# Mutating a nanobody against a HigB family toxin

The surface covered by this nanobody was a patch of β-strands, bordered by loops and helical segments, on a type II toxin-antitoxin system HigB family toxin from a Verrucomicrobiota bacterium. All structures and binding outcomes described here came from computation, and none from measurement.

Target: MRIIKEKFLRDSAEQYPKAAKYLAAWVKTVRSAAWRNLTEVRAAYPSADMVQAASKKPVIVFNVCGNTYRLIVAMHFNRQTAYTLRFLTHAEYTKDTWKDEL

Starting nanobody: QVQLVETGGGLVQAGGSLRLSCATSGFTLSNSDDGWYRQAPGKERELVASIYDGVPPLYADSVKGRFTISRDNAKNTISLEMNSLKPDDTAVYYCNIIDIGNGLTDNWGQGTQVTVSS

The two are predicted to dock like this:
């Protein structure tokens, strides 16, 4: 799949070095994947969860370093494209304010 | 208000060429994932090509090597150059923009008919 705003993940890895190894592996996995639905995403990432933003658009939430961080991604399977939207600490994620921005 | 207008469709013989153009207004292309879709009678709408600045264009396997997507940010124009056209390329072609800076909002044109005769 194409990854849009991949630089955002490199910047996130610089800000949060603990996530760097996970984010590098995530990029490699997604680039080589041809996922058609959430079921296929969950085959690779069992804890991935679909959440609806305030816009009613679905996003997929990945747990990073256990529950330390969350990676928020919109996946358009019909475009074979992943849009990297947010990288959040657990505290930022649980505030839910990011849903209002999406 | 974002508006998309497709032009350049028409009737062409197999092996011929067309260039589709999508004029955009009310939007700056620099932060968008832009594409061309097509829908043939009785089929689902399918991705033909997409373009995002700094990323290699994506093409459907059926059009690779024959079609070229391009974007001119200064002219707010997205283009699809179609070469070596086949009857199976007959469809309505739609321009699409995903506005990444505005909640991934989808914007669609009205479509332009492409008909390839044998």
């Amino acid at each position: 799949m194409r990854i849009i705003k991949e630089k955002f993940l490199r910047d996130s890895a610089e800000q949060y070095p603990k996530a760097a190894k996970y984010l590098a592996a995530w990029v490699k996995t997604v680039r080589s994947a041809a996922w058609r639905n959430l079921t296929e995403v969950r085959a690779a990432y069992p804890s991935a969860d679909m959440v609806q933003a305030a816009s009613k658009k679905p996003v997929i939430v990945f747990n990073v370093c256990g529950n330390t961080y969350r990676l928020i991604v919109a996946m358009h399977f019909n475009r074979q494209t992943a849009y990297t939207l947010r990288f959040l600490t657990h505290a930022e994620y649980t505030k839910d304010t990011w849903k209002d921005e999406l | 208000q974002v508006q998309l207008v497709e032009t350049g469709g028409g009737l062409v013989q197999a092996g011929g060429s067309l260039r589709l153009s999508c004029a955009t207004s009310g939007f700056t292309l620099s932060n968008s994932d832009d594409g061309w879709y097509r829908q043939a009678p009785g089929k689902e709408r399918e991705l033909v090509a997409s373009i995002y600045d700094g990323v290699p264009p994506l093409y459907a396997d059926s059009v690779k090597g024959r079609f070229t997507i391009s974007r001119d940010n200064a002219k707010n124009t997205i283009s699809l150059e179609m070469n070596s056209l086949k009857p199976d390329d007959t469809a309505v072609y739609y321009c699409n923009i995903i506005d990444i800076g505005n909640g991934l909002t989808d914007n669609w044109g009205q479509g332009t008919q492409v008909t390839v005769s044998s």

Residues were numbered sequentially along each chain, without an antibody numbering scheme. Every mutation was in the nanobody, and each variant was built on and compared with the reference, the best design up to that point.

## 1. D33Y + L58I

D33Y + L58I was predicted to diminish binding greatly. In CDR1, D33 had formed salt bridges with target R2 and R79 and a hydrogen bond with target Y83, while L58 in CDR2 had rested against R2. The variant had no reliable pose. Losing the negative charge was a plausible cause, although the two mutations were not separated.

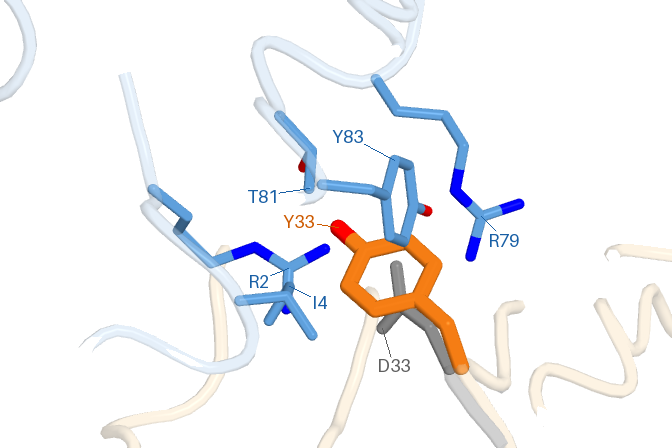
D33Y, overlaid on the earlier pose near target R2, R79 and Y83, with the old side chain gray, the new one orange and target residues blue. Each close-up shows one of several predicted models, with close polar atoms joined by dashes; the text goes by what most predictions agree on, which may be fewer bonds.

## 2. I51P + L58G

Predicted binding diminished with I51P + L58G, both in CDR2. I51 had only grazed target R2, and L58 had packed against it. Proline restricts the backbone and glycine removes the side chain, so either might have unsettled the region, but no dependable pose emerged to show how.

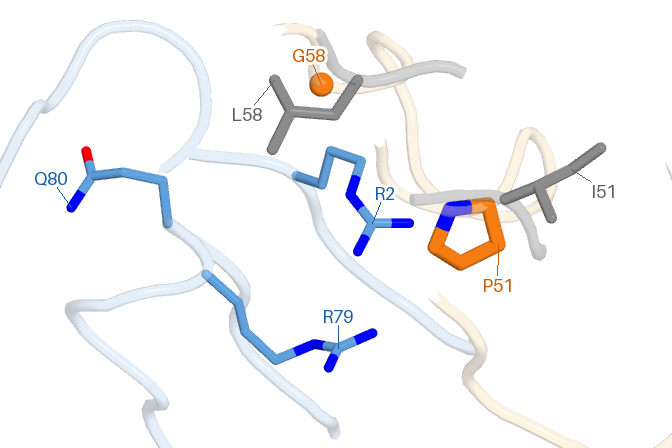
I51P + L58G, overlaid on the earlier pose near target R2, R79 and Q80.

## 3. G35K

The CDR1 mutation G35K was predicted to diminish binding. G35 had lain at the very edge of contact with target R79. The variant could not be placed with confidence, but a long, positive lysine probably suited neither the space nor the neighboring arginine.

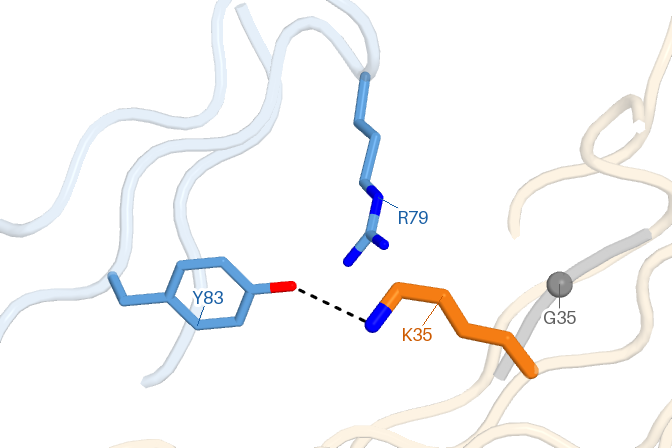
G35K beside target R79 and Y83.

## 4. D33W

D33W sharply diminished predicted binding and left the pose uncertain. Tryptophan is bulky and neutral, and cannot reproduce aspartate's salt bridges to target R2 and R79. Because this mutation stood alone, it suggested that the site favored a small acidic side chain at position 33.

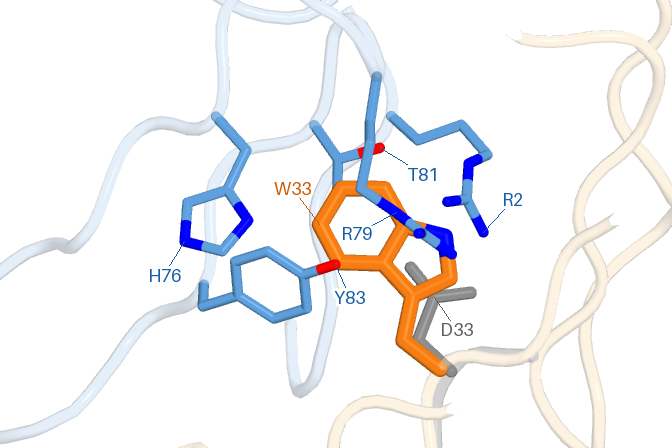
D33W, overlaid on the earlier pose among target R2, R79 and Y83.

## 5. L58N + I100V

L58N + I100V was predicted to boost binding. Where L58 had leaned on target R2, N58 made a hydrogen bond to the backbone of target R79. In CDR3, the smaller V100 kept isoleucine's contact with target Y83 and also met target I4 and K5. Either the polar bond or the altered packing could have helped. Both mutations entered the reference.

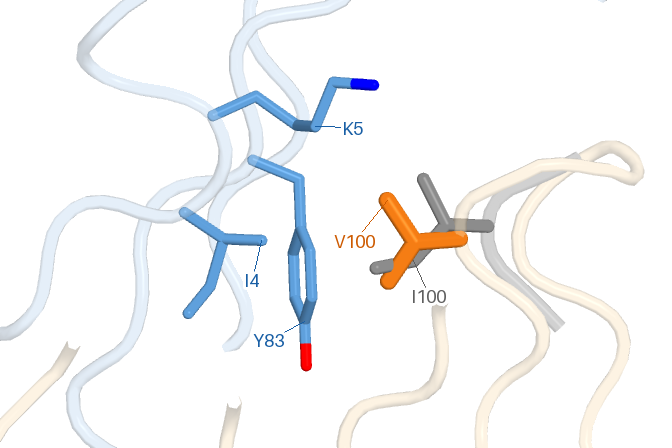
I100V with target I4, K5 and Y83.

## 6. I98W

A large drop in predicted binding followed I98W. In CDR3, I98 had packed against target R79 and Y83, and the variant yielded no trustworthy pose. The rigid indole ring was probably too large for the space that isoleucine had filled.

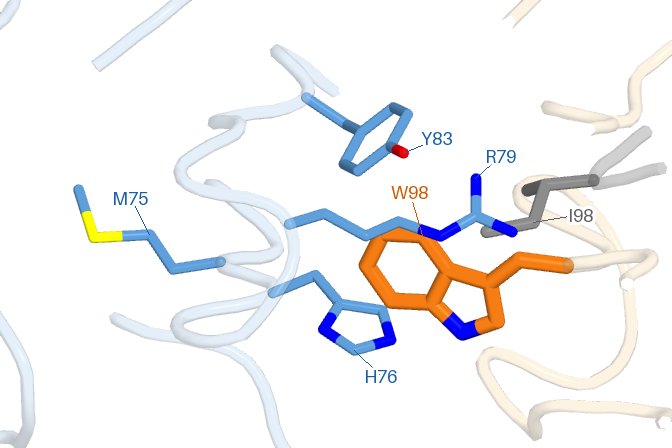
I98W near target H76, R79 and Y83.

## 7. L29F + G103R

Together, L29F + G103R boosted predicted binding. Position 29 in CDR1 had no steady target contact before or after. In CDR3, G103 had made a backbone hydrogen bond to target K57. R103 instead lay against target S55, E101 and L102 and hydrogen-bonded to the backbone of target D100 and E101, a role suited to arginine's long chain and donor-rich tip.

Nanobody D33, Y52 and L104 gained packing with target I4, K5 and K57, respectively, while V100 lost I4 and K5. The contacts pointed to R103, but an indirect effect of F29 could not be excluded. This variant became the reference.

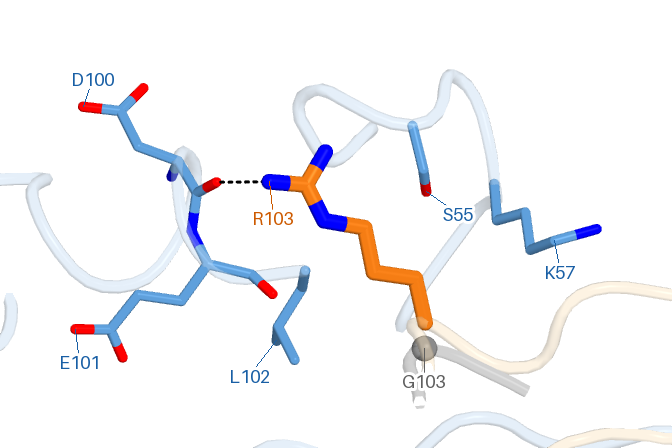
G103R with target S55, K57, D100, E101 and L102.

## 8. Y52R + I98L

Y52R + I98L was expected to diminish binding substantially. In CDR2, Y52 had packed on target I4 and K5 and hydrogen-bonded to K5, while I98 had contacted target R79. One mutation put positive charge near a lysine and the other reshaped a hydrophobic side chain. With no reliable pose, their shares of the loss were unclear.

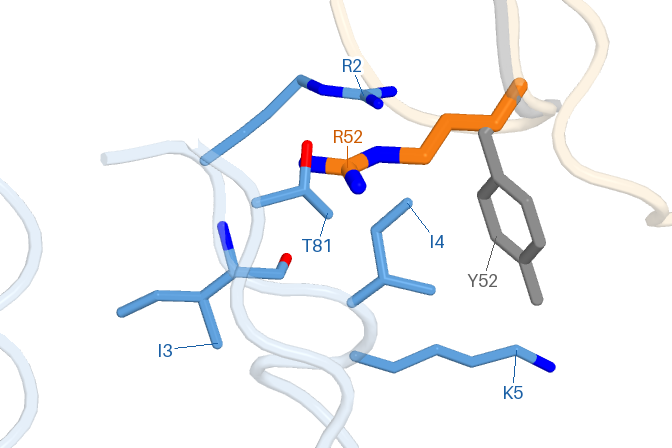
Y52R, overlaid on the earlier pose near target R2, I4 and K5.

## 9. D106E

Lengthening a CDR3 side chain through D106E was predicted to boost binding. D106 had scarcely reached target K57, whereas E106 formed a hydrogen bond with target H76. The extra methylene apparently brought the same charge within reach of a partner. Although nanobody Y37 lost its packing on target R79, the mutation was carried forward.

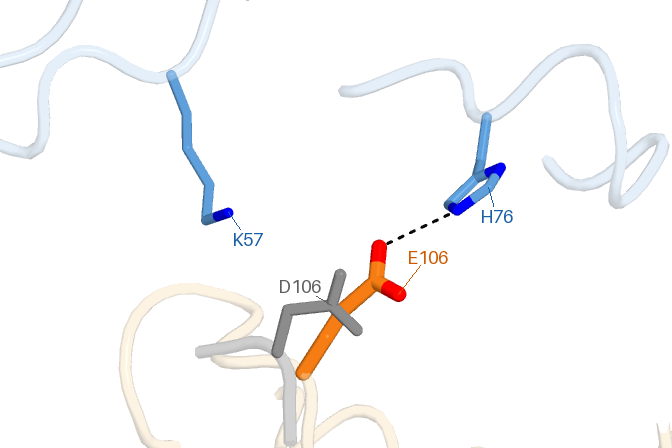
D106E near target K57 and H76.

## 10. S50R + V55T

Modelled binding diminished markedly with S50R + V55T in CDR2. S50 had hydrogen-bonded to target R2, but R50 placed a positive charge close to both R2 and target R79. V55 had packed on R2, whereas T55 only brushed target I3.

Nanobody E106 gained a salt bridge to R79, but D33 lost its salt bridge and backbone hydrogen bond to that residue, and L47 lost its packing there. Charge repulsion was the likeliest explanation, though V55T may have contributed.

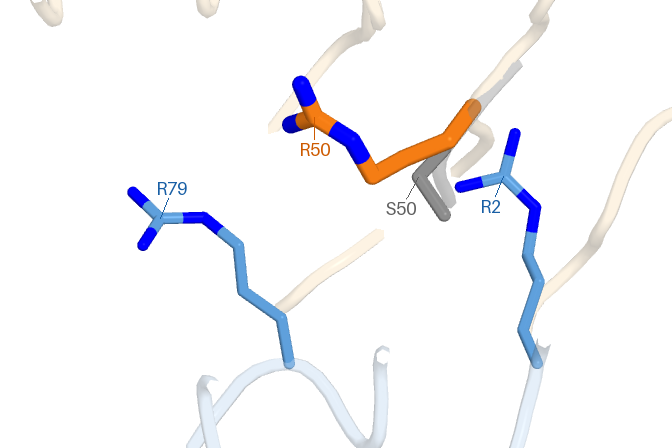
S50R beside target R2 and R79.

## 11. I98Q

I98Q was predicted to diminish binding steeply. Isoleucine had offered a nonpolar surface to target R79 and Y83, and with glutamine no confident placement was found. Taken with I98W, this suggested that the position needed both compact shape and hydrophobic character.

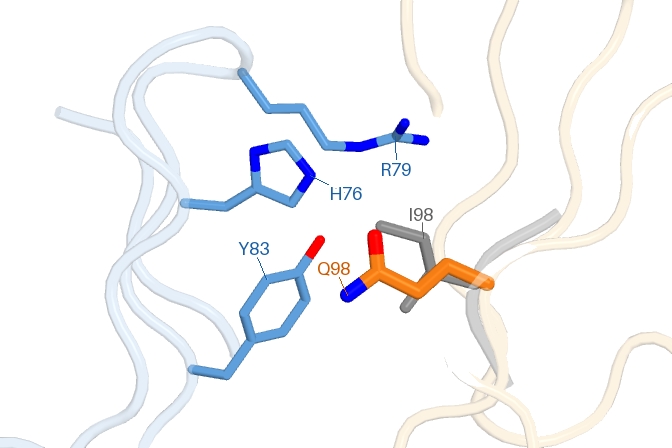
I98Q, overlaid on the earlier pose near target H76, R79 and Y83.

## 12. Y52R

On its own, Y52R greatly diminished predicted binding and gave no dependable pose. The tyrosine ring had covered target I4 and K5, and arginine probably packed less well while bringing like charges together. This mutation could therefore have accounted for the loss in variant 8, leaving the effect of I98L unknown.

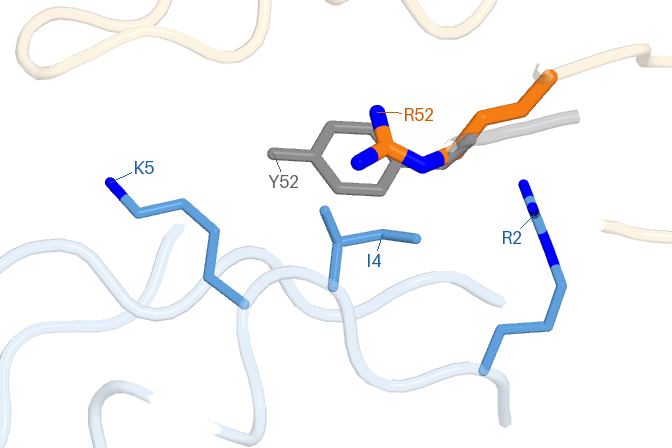
Y52R with target R2, I4 and K5.

## 13. D33W + P56E

For D33W + P56E, the prediction was strongly diminished binding. The nanobody adopted a different pose. In place of aspartate's network with target R2, I4, R79 and Y83, W33 packed on target E6, L9, R10, L23, A24 and V27, with hydrogen bonds to E6 and R10. In CDR2, P56 had hardly met R2, while E56 made a backbone hydrogen bond to target R31. These contacts belonged to another site and evidently did not compensate for the original ones.

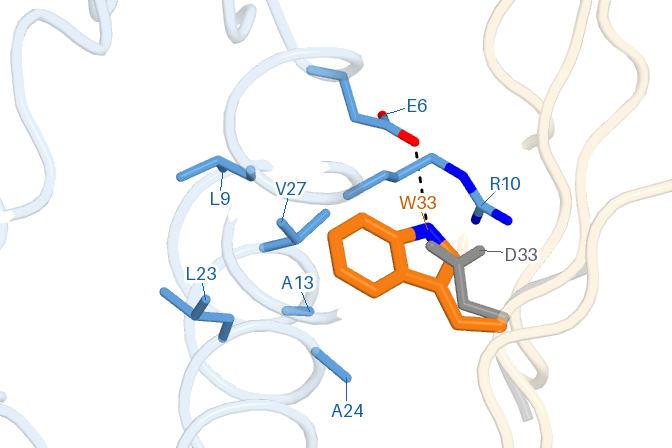
D33W near target E6, L9, R10, L23 and V27, with the earlier nanobody overlaid on the new pose.

## 14. R103G + E106D

Restoring two starting residues through R103G + E106D was predicted to diminish binding considerably. R103's contacts with target S55, D100 and L102 disappeared, as did E106's bond to target H76, and both replacements only grazed target K57. Nanobody D33, Y52 and L104 also lost the packing gained in variant 7. Since F29 remained, the result supported the value of the two longer CDR3 side chains as a pair.

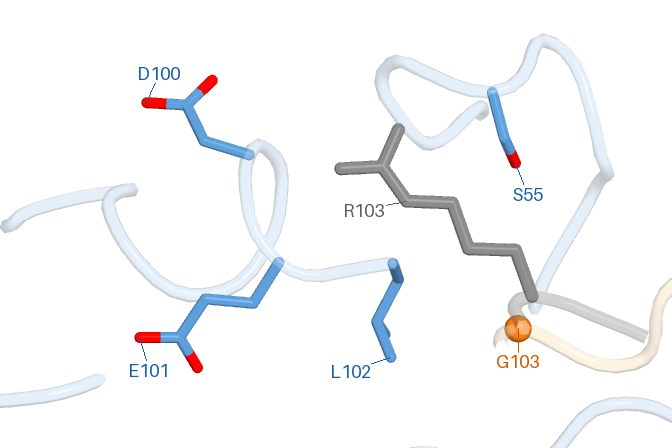
R103G with target S55, D100, E101 and L102.

## 15. D34E + G35L

D34E + G35L brought a large fall in predicted binding. Both original CDR1 residues had made only marginal contact with target R79, and the variant's pose was unresolved, so contacts explained little. As with G35K, there may have been too little room at position 35, although D34E was not tested alone.

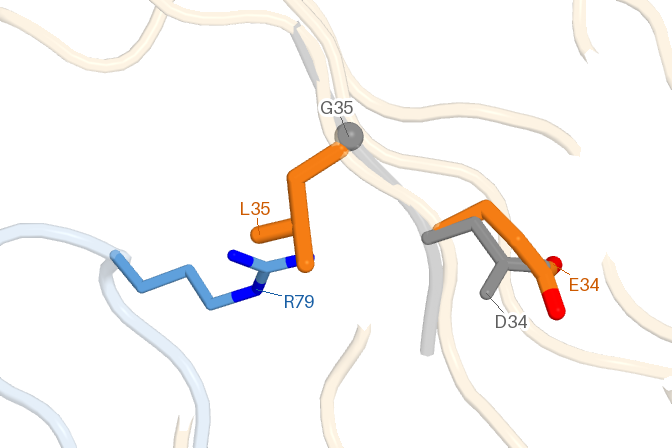
D34E + G35L, overlaid on the earlier pose beside target R79.

## 16. V100L + L104P

The CDR3 pair V100L + L104P was predicted to diminish binding heavily. L100 kept valine's contact with target Y83. L104 had packed on target K57 and Y83, however, and P104 met target L102 instead.

Nanobody D33, Y52 and R103 lost packing with target I4, K5 and S55, respectively. Nanobody Y37 regained packing on target R79, and nanobody N102 made a backbone hydrogen bond to target R86. Proline may have reshaped the loop, but its effect was not isolated.

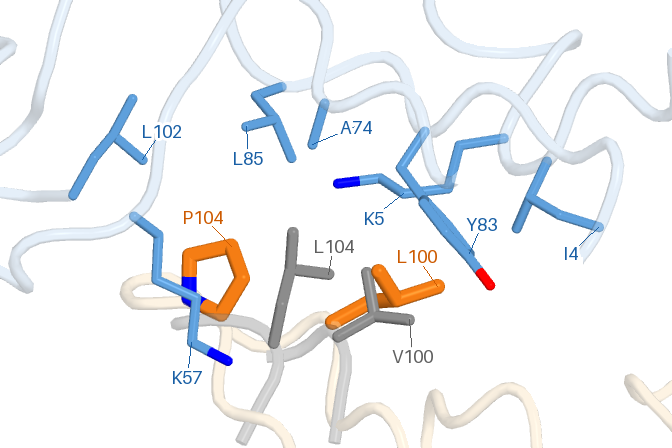
V100L + L104P near target K57, Y83 and L102.

## 17. D33E + L104A

Predicted binding was much diminished by D33E + L104A, and no reliable pose remained. Glutamate kept the charge that had paired with target R2 and R79, but its extra length might have misaligned those salt bridges. Alanine removed most of the side chain that had covered target K57 and Y83. Either could have been responsible.

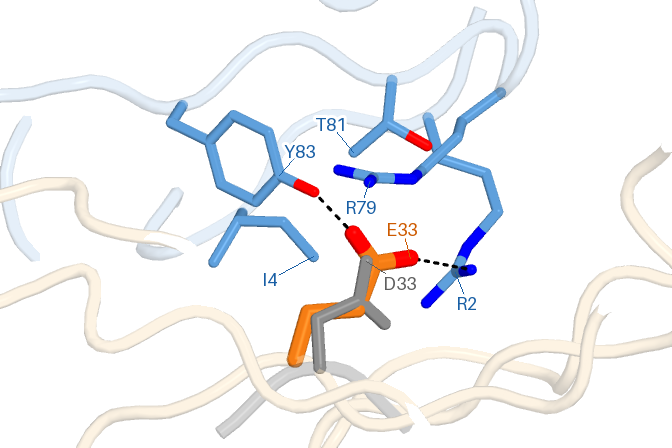
D33E among target R2, I4, R79 and Y83.

## 18. I98E + R103F

I98E + R103F was also predicted to diminish binding greatly, with an uncertain pose. Glutamate put a charge where I98 had packed on target R79 and Y83. Phenylalanine's ring could not replace R103's hydrogen bond to the backbone of target D100, even if it might have packed near target S55 and L102. The two effects could not be distinguished.

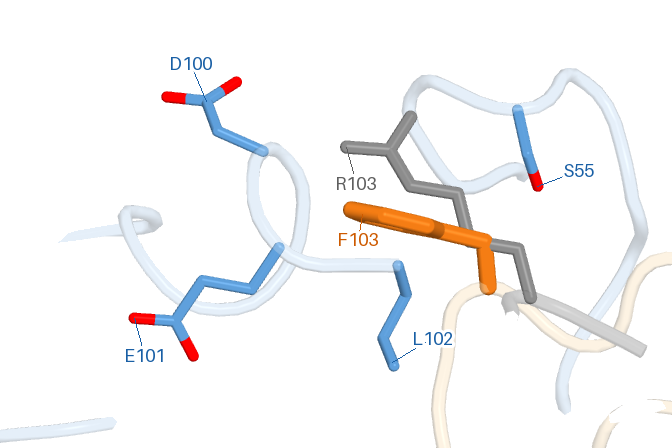
R103F near target S55, D100, E101 and L102.

## The resulting design and what the target favored

The best design was variant 9, carrying L29F + L58N + I100V + G103R + D106E. It was predicted to bind far better than the starting nanobody, although its modelled interface was only moderately confident and did not retain N58's bond to target R79.

Final nanobody: QVQLVETGGGLVQAGGSLRLSCATSGFTFSNSDDGWYRQAPGKERELVASIYDGVPPNYADSVKGRFTISRDNAKNTISLEMNSLKPDDTAVYYCNIIDVGNRLTENWGQGTQVTVSS

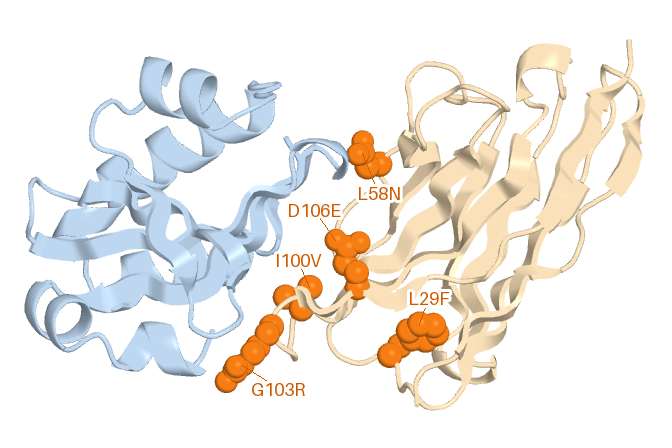
The final complex, with the target pale blue, the nanobody pale orange and side chains that differ from the start as orange spheres.

The predictions favored a short acid at nanobody position 33, bridging target R2 and R79 and hydrogen-bonding to target Y83. Around it, neutral polar groups supplied further hydrogen bonds: nanobody S50 to R2, and Y37 and N96 to R79. Aliphatic side chains at nanobody positions 98, 100 and 104 covered Y83, with isoleucine preferred at 98, while tyrosine at 52 covered target I4 and K5. Longer polar side chains suited the rest of CDR3, with arginine at 103 reaching the backbone of target D100 and glutamate at 106 reaching target H76.

The predictions disfavored added positive charge near target R2, K5 and R79, bulk at nanobody positions 33, 35 and 98, and polar replacements for I98. They also argued for keeping leucine at 104, although that evidence came only from paired mutations.